# A minibinder for a bacterial ferric uptake regulator

The target was a bacterial ferric uptake regulator, a transcriptional regulator of the Fur family.

Target sequence: MENNEIEKKLESKNVKPTAMRTLVYKTLAESGKALSLADLEQRFEKVERSTIFRALKTFEENFIVHPVVDGSGSVKYAVCDDDCTCNIHDLHVHFYCTRCGRTRCMKELPIPNIKLPEGYTYDNAQFIINGVCPRCD

Starting binder: MSLIEEFRRRVREAKNKRGLSALMEEFDKWFDARDRQASSDEDREDNRQLRRIFLEILEEVLASN

The predicted pose of the binder on its target:
Amino acid sequence: MENNEIEKKLESKNVKPTAMRTLVYKTLAESGKALSLADLEQRFEKVERSTIFRALKTFEENFIVHPVVDGSGSVKYAVCDDDCTCNIHDLHVHFYCTRCGRTRCMKELPIPNIKLPEGYTYDNAQFIINGVCPRCD
Amino acid sequence: MSLIEEFRRRVREAKNKRGLSALMEEFDKWFDARDRQASSDEDREDNRQLRRIFLEILEEVLASN
């Protein structure tokens, strides 16, 4: 994904495309998987952890990424689709491989529409499948 | 030394000394100032292209691990 496309994406979500934000977004978008703060810290090993975390928080607050808590116990971050607002309509499956620790977003898998009982208010949801991916099988 | 060569030198130095966050902030501010001082749309586009070159340099230096 080219840097001018990234800048346009960030601006469309009202996020100024600073150098750090552009690099973090590019890394997430090109990985094709959910990444933890530790994963990003390893990629940017000479950049302070707090600097990377602030970029992730800005992205989360502006619906550019969403958190994923998988079988590893770590919080990981995945980019949202262009049309995604990370709400109940955008719920999708994340697959965690217990062998390699990768988390893949499987947006192609259907999830039934779920209605909460009266009096319950929606906040957020996740759909996690734990298993072994084809690479590890 | 050209501006591009100076960017490369500063990025490598900052990587070695754990100063990359500070350098990126400095260059973001510098590009903001150039945009404010630009007198034409051509100047603004030239600034955007230069900023993209800086980002490419950052990526190259980070990938060289």

All structures and outcomes described here were computed, and none was measured in an experiment.

## Helices 2 and 3 and the loop between them

The first mutant put glycine in place of Leu62, a residue of binder helix 3 that lay against the target's Phe44. The prediction was that binding fell sharply relative to the baseline, at this point the starting design. No reliable pose emerged. Glycine probably both removed a hydrophobic contact and loosened the helix.

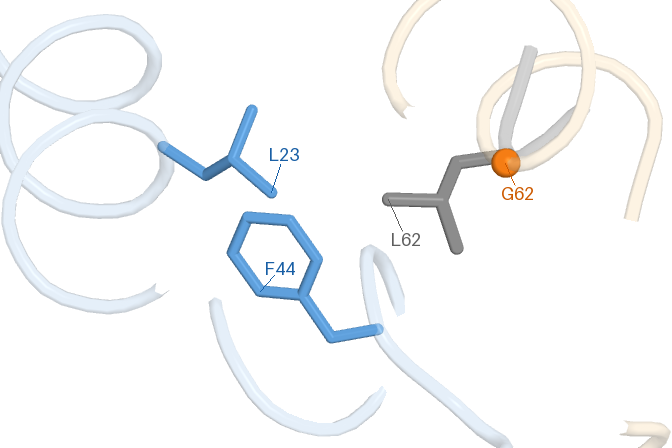
Glycine in place of Leu62, laid onto the earlier pose near target Leu23 and Phe44, with the old side chain gray, the new residue orange and the target's residues blue. The close-ups each come from a single predicted structure, whose polar contacts are dashed; a bond that most other predictions lack is treated as absent in the text.

Next came tryptophan in place of Asp28, which from helix 2 touched the target's Thr18 and hydrogen-bonded to the backbone of its Ala19. Against the baseline, this mutant likely lost on binding. Its placement was uncertain, but a bulky indole seemed a poor substitute for a small hydrogen-bond acceptor.

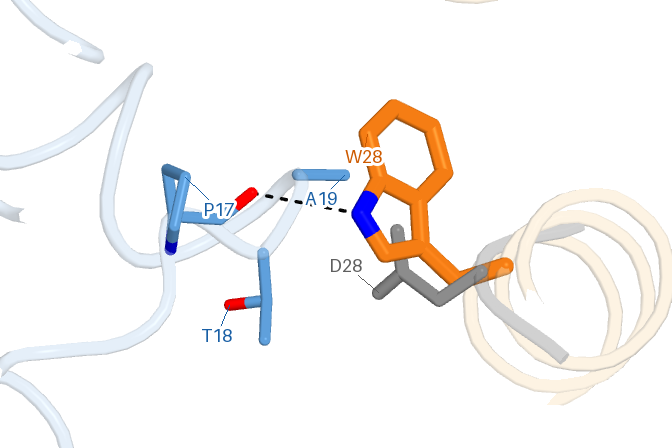
Tryptophan in place of Asp28, with target Pro17, Thr18 and Ala19.

Aspartate in place of Glu56 shortened a helix 3 side chain that only grazed the target's Asn3. It yielded a binder predicted to be equivalent to the baseline and was not kept. The charge and the glancing contact both survived, so length apparently mattered little here.

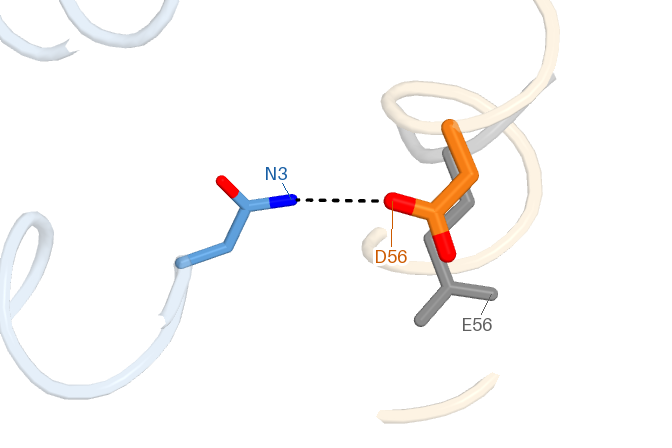
Aspartate in place of Glu56, with target Asn3.

Aspartate in place of Ser39 altered a binder loop residue with no lasting hold on the target. When it was introduced, predicted binding weakened. The complex could not be modelled with confidence, and the contacts offered no explanation.

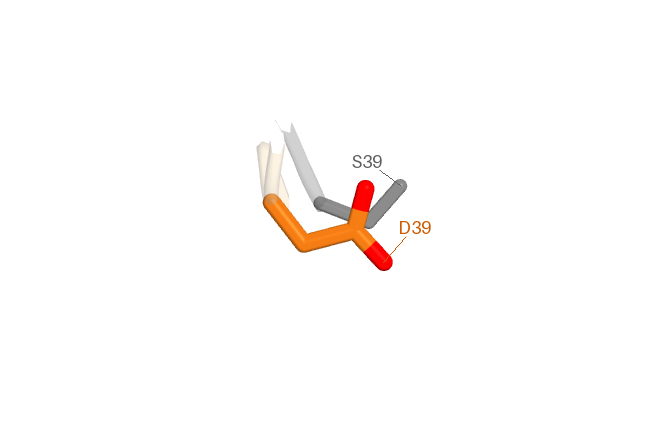
Aspartate in place of Ser39, laid onto the earlier pose, with no target residue near enough to draw.

Tyrosine in place of Asp28 revisited the position facing the target's Thr18 and Ala19. Put simply, the binder was expected to stick much less tightly. No dependable pose was found. Like tryptophan, tyrosine probably crowded the site and could not mimic the carboxylate.

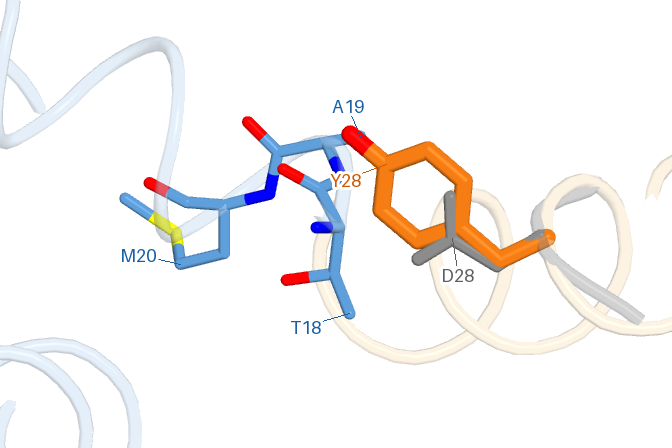
Tyrosine in place of Asp28, laid onto the earlier pose near target Thr18, Ala19 and Met20.

Proline in place of Leu55 changed a helix 3 residue that rested on the target's Asn3 and Ala19. The computed verdict was that binding went down, and the binder's position became unclear. Proline lacks a backbone amide hydrogen and may have distorted the helix.

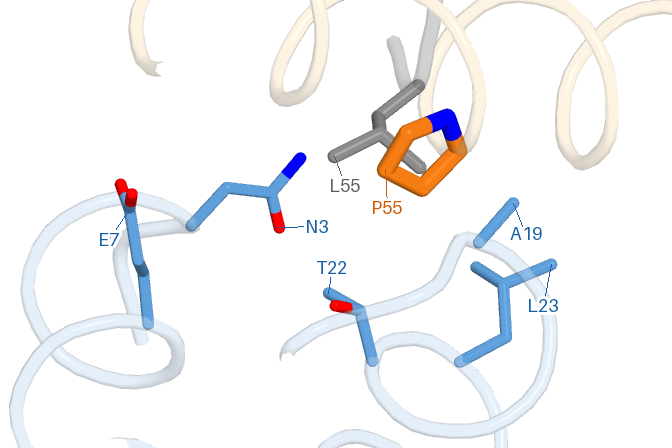
Proline in place of Leu55, with target Asn3, Glu7, Ala19, Thr22 and Leu23.

Arginine in place of Glu59 reversed a charge on helix 3, where the glutamate lay against the target's Leu23 and Lys26 and formed a salt bridge with the lysine. This mutant was predicted to lose to the baseline. It gave no trustworthy pose, plausibly because attraction to Lys26 had become repulsion.

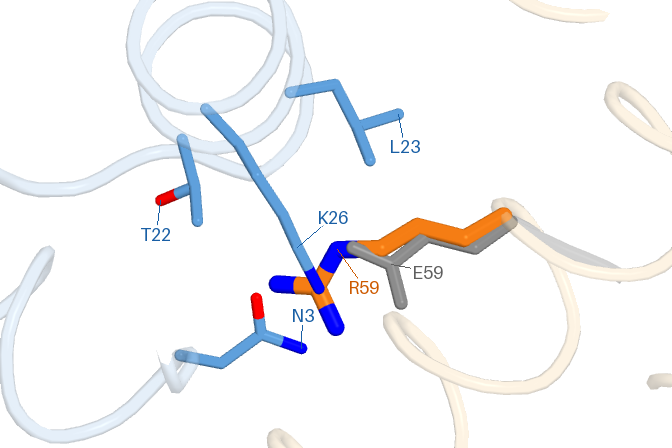
Arginine in place of Glu59, laid onto the earlier pose near target Leu23 and Lys26.

Methionine in place of Asp28 offered a flexible, nonpolar side chain to the target's Thr18 and Ala19. It yielded a far looser binder in the prediction, again without a settled pose. Since flexibility did not help, the site seemed to prefer something short and polar.

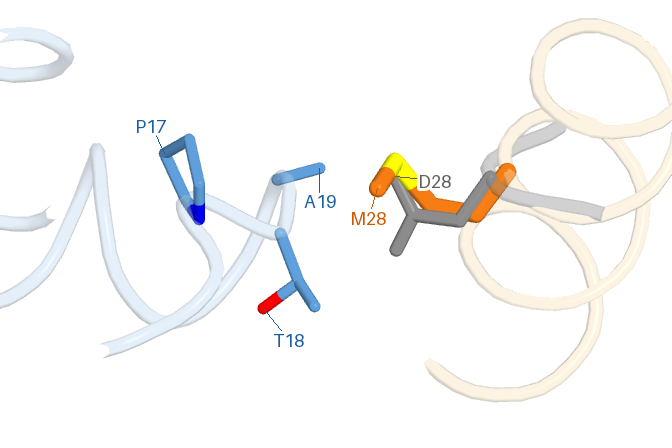
Methionine in place of Asp28, laid onto the earlier pose near target Pro17, Thr18 and Ala19.

Tyrosine in place of Met24 enlarged a helix 2 residue nestled against the target's Ala19 and Met20. With it, modelled binding was weakened. The pose was doubtful, but a rigid ring may not have fitted where methionine could bend.

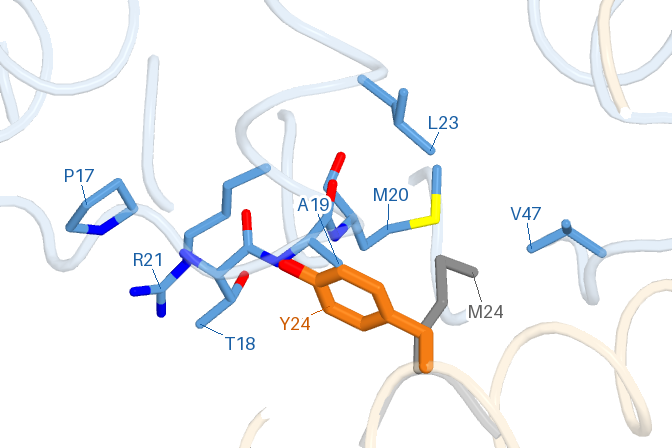
Tyrosine in place of Met24, laid onto the earlier pose near target Ala19, Met20 and Val47.

## The rim and the face of helix 3

Glycine in place of Lys15 removed a binder loop side chain that leaned on the target's Lys46. The mutant was expected to stick much as before, and the baseline stood. That contact vanished, as did the one between binder Leu20 and target Val47, suggesting that neither contributed much.

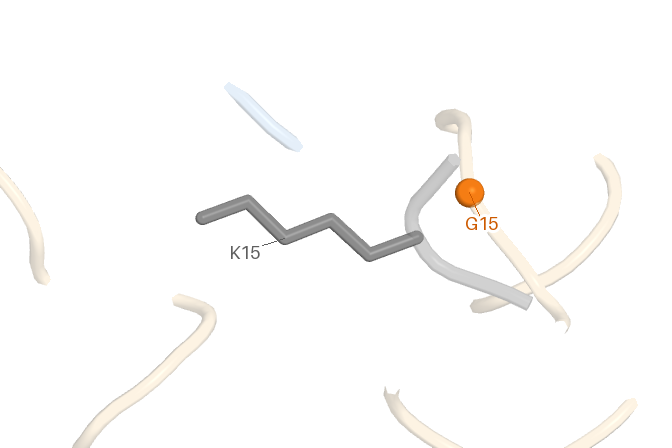
Glycine in place of Lys15, with the old binder laid onto the new pose and no target residue near enough to draw.

Glutamate in place of Leu55 brought a charge to the position touching the target's Asn3 and Ala19. The forecast was that binding dropped. No clear pose resulted. A carboxylate would probably be costly to bury against alanine, and the target's nearby Glu7 may have repelled it.

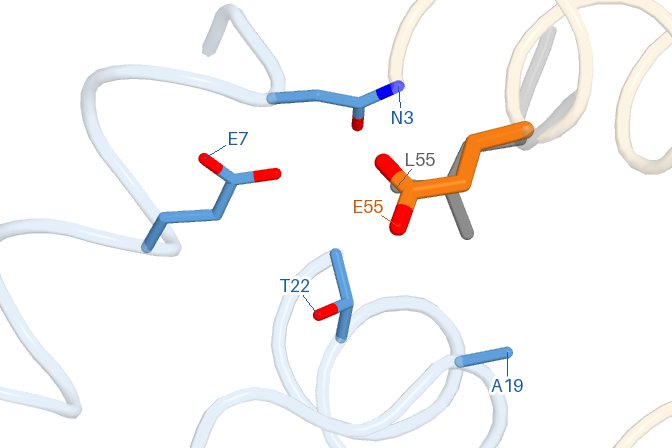
Glutamate in place of Leu55, laid onto the earlier pose near target Asn3, Glu7, Ala19 and Thr22.

Alanine in place of Glu60 trimmed a helix 3 residue that made no persistent contact with the target. Against the baseline, it likely won on binding, and it became the new baseline. The alanine made no steady contact either, leaving the gain unexplained, though its preference for helices may have helped.

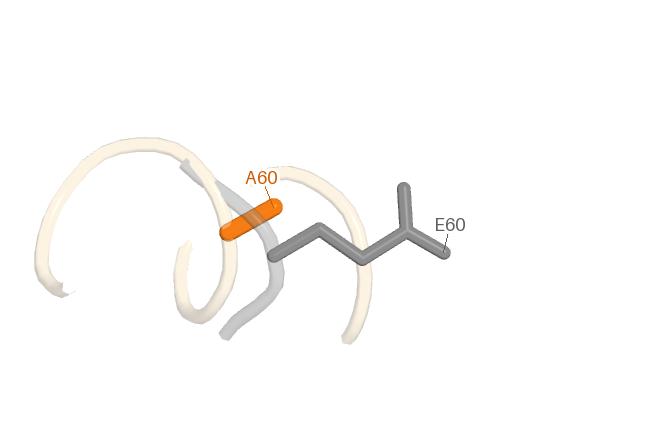
Alanine in place of Glu60, with no target residue near enough to draw.

Tyrosine in place of Leu55 was tried on this baseline, in which the leucine touched the target's Ala19. It yielded a binder predicted to be much looser. The model found no convincing pose, perhaps because the ring was too large to sit between the helices of the two proteins.

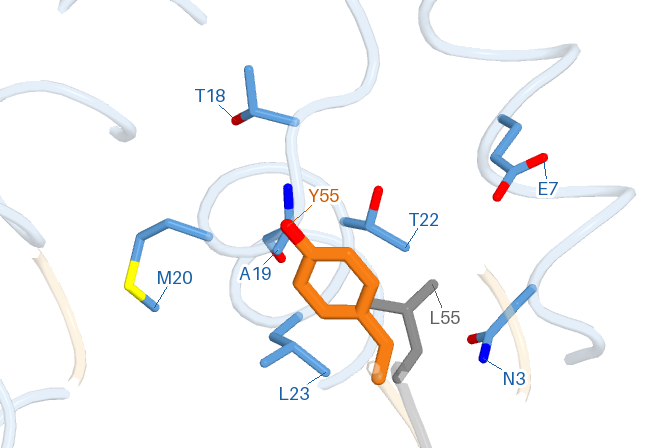
Tyrosine in place of Leu55, laid onto the earlier pose near target Ala19, Thr22 and Leu23.

Phenylalanine in place of Arg18 removed a positive charge on helix 2 that lay close to the target's likewise positive Lys46. Predicted binding was left essentially unchanged, and the mutation was set aside. The ring settled against Lys46, but trading repulsion for packing seemed worth little here, perhaps because water already screened the charges.

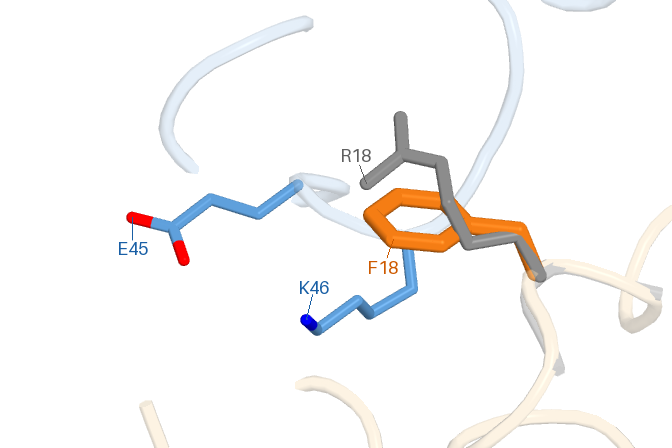
Phenylalanine in place of Arg18, with target Glu45 and Lys46.

Leucine in place of Arg52 changed a helix 3 residue that touched and hydrogen-bonded to the target's Asn4. In short, the binder was expected to hold on about as well as before, so arginine stayed. Leucine lay against the target's Asn3 and Asn4, which may have offset the lost hydrogen bond.

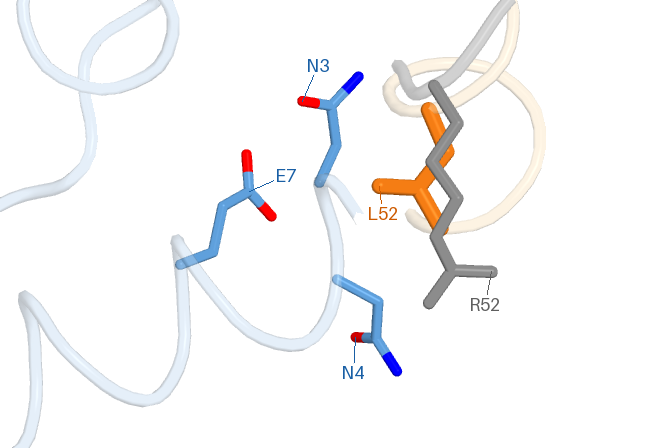
Leucine in place of Arg52, with target Asn3, Asn4 and Glu7.

## The surfaces around target Ala19 and Lys46

Isoleucine in place of Met24 put a branched side chain where methionine met the target's Ala19 and Met20. The prediction was that binding declined. Isoleucine reached only Met20. Binder Ser21 gained contacts with target Glu48, and binder Phe54 with target Ala19, but binder Asp28 lost its hydrogen bond and Glu59 no longer lay against target Lys26. Together with tyrosine, this suggested that position 24 needed a slender, flexible chain.

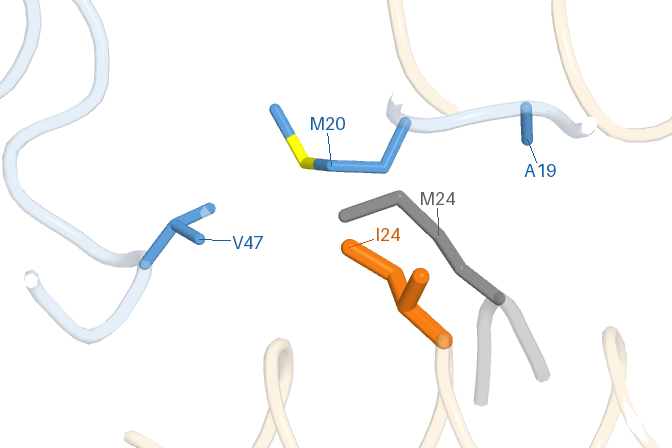
Isoleucine in place of Met24, with target Ala19, Met20 and Val47.

Threonine in place of Leu55 set a smaller residue opposite the target's Ala19, the leucine's partner. It was predicted to beat the baseline by a wide margin and was carried forward. Threonine touched the target's Ala19, Thr22 and Leu23, while binder Lys17 came to rest on target Lys46, Val47 and Glu48. Binder Arg18 no longer sat close to Lys46, and binder Met24 and Asp28 lost their links to Ala19, so the aspartate's hydrogen bond was apparently dispensable in this arrangement. A compact, uncharged residue probably let the binder seat more snugly, without tyrosine's bulk, glutamate's charge or proline's backbone distortion.

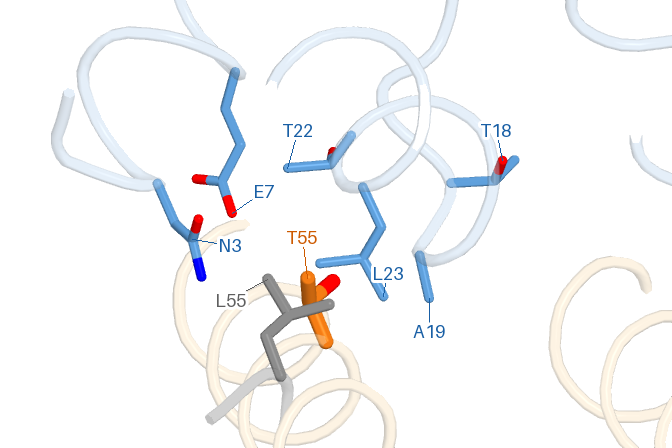
Threonine in place of Leu55, with target Ala19, Thr22 and Leu23.

Tyrosine in place of Val61 enlarged a residue near the end of helix 3 that engaged the target's Lys46 through a backbone hydrogen bond. It yielded a binder computed to be tighter and became the baseline. The bond remained, the tyrosine lay against Lys46, and binder Ser64 gained a hydrogen bond to the same lysine. Binder Leu20, Ser21 and Met24 gave up packing on target Lys46, Glu48 and Val47, respectively. An aromatic face suits lysine's long chain and positive tip, which probably outweighed those losses.

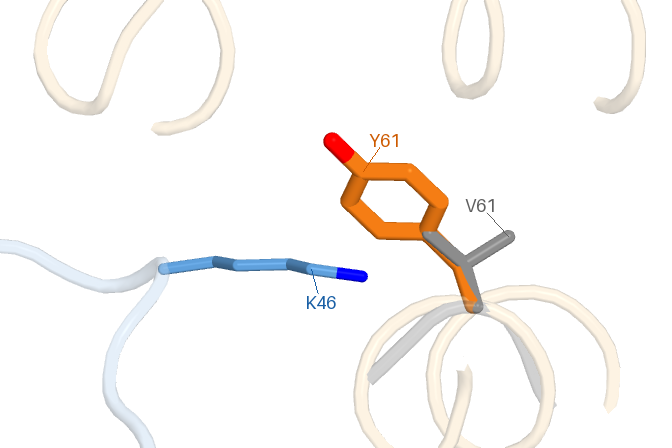
Tyrosine in place of Val61, with target Lys46.

Asparagine in place of Tyr61 exchanged the ring lying on the target's Lys46 for a small amide. When it was introduced, predicted binding weakened greatly, and tyrosine was retained. The backbone hydrogen bond persisted and the packing by binder Leu20, Ser21 and Met24 returned, but the side-chain contact with Lys46 and the new Ser64 bond disappeared. This supported the idea that the ring supplied the advantage.

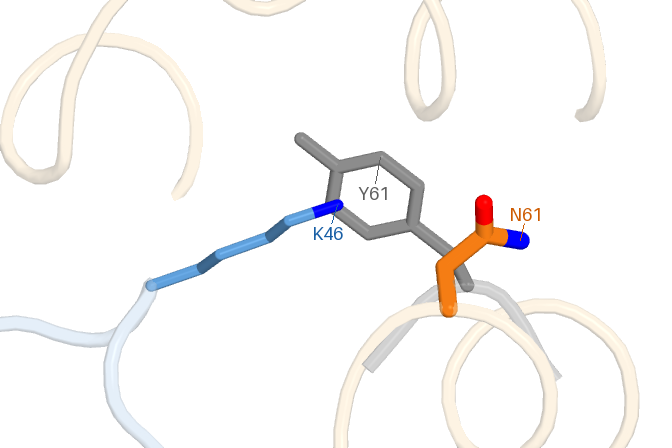
Asparagine in place of Tyr61, with target Lys46.

## The interface as a whole

The best design carried Thr55, Ala60 and Tyr61. It had a confidently modelled interface and was predicted to bind far better than the starting design.

Final binder: MSLIEEFRRRVREAKNKRGLSALMEEFDKWFDARDRQASSDEDREDNRQLRRIFTEILEAYLASN

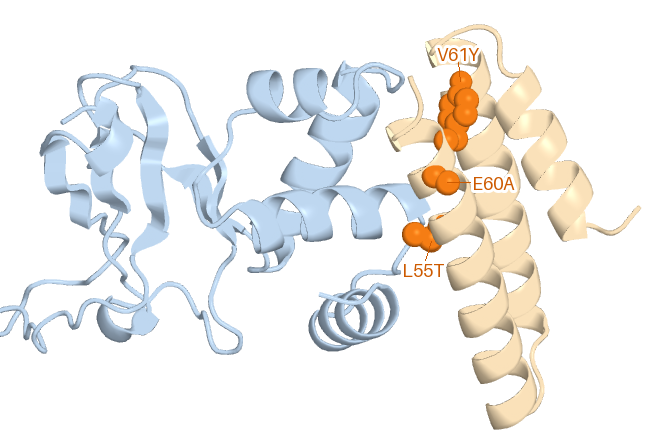
The final complex, with the target pale blue, the binder pale orange and the side chains that differ from the start shown as orange spheres.

The predictions favored a binder whose helix 3 fitted closely against the target's Ala19, Thr22 and Leu23, with compact, uncharged threonine at position 55 beside Leu58. Further along, they favored hydrophobic Leu62 against target Phe44 and an aromatic residue at 61 against target Lys46, assisted by binder Ser64. Acidic Glu59 paired with target Lys26, and alanine was preferred at 60 for reasons the contacts did not reveal.

On helix 2, they favored flexible Met24 against target Met20 and short, polar Asp28 against target Thr18. The final model also paired binder Asp32 and Asp35 with target Lys16, and binder Lys17 and Ser21 with target Glu48, although these positions were never varied. Binder positions 15, 18, 52 and 56 tolerated the substitutions tried.

The choices to avoid, by these predictions, were rings at 24, 28 or 55, isoleucine at 24, methionine at 28, aspartate at 39, proline or glutamate at 55, a positive charge at 59, asparagine at 61 and glycine at 62.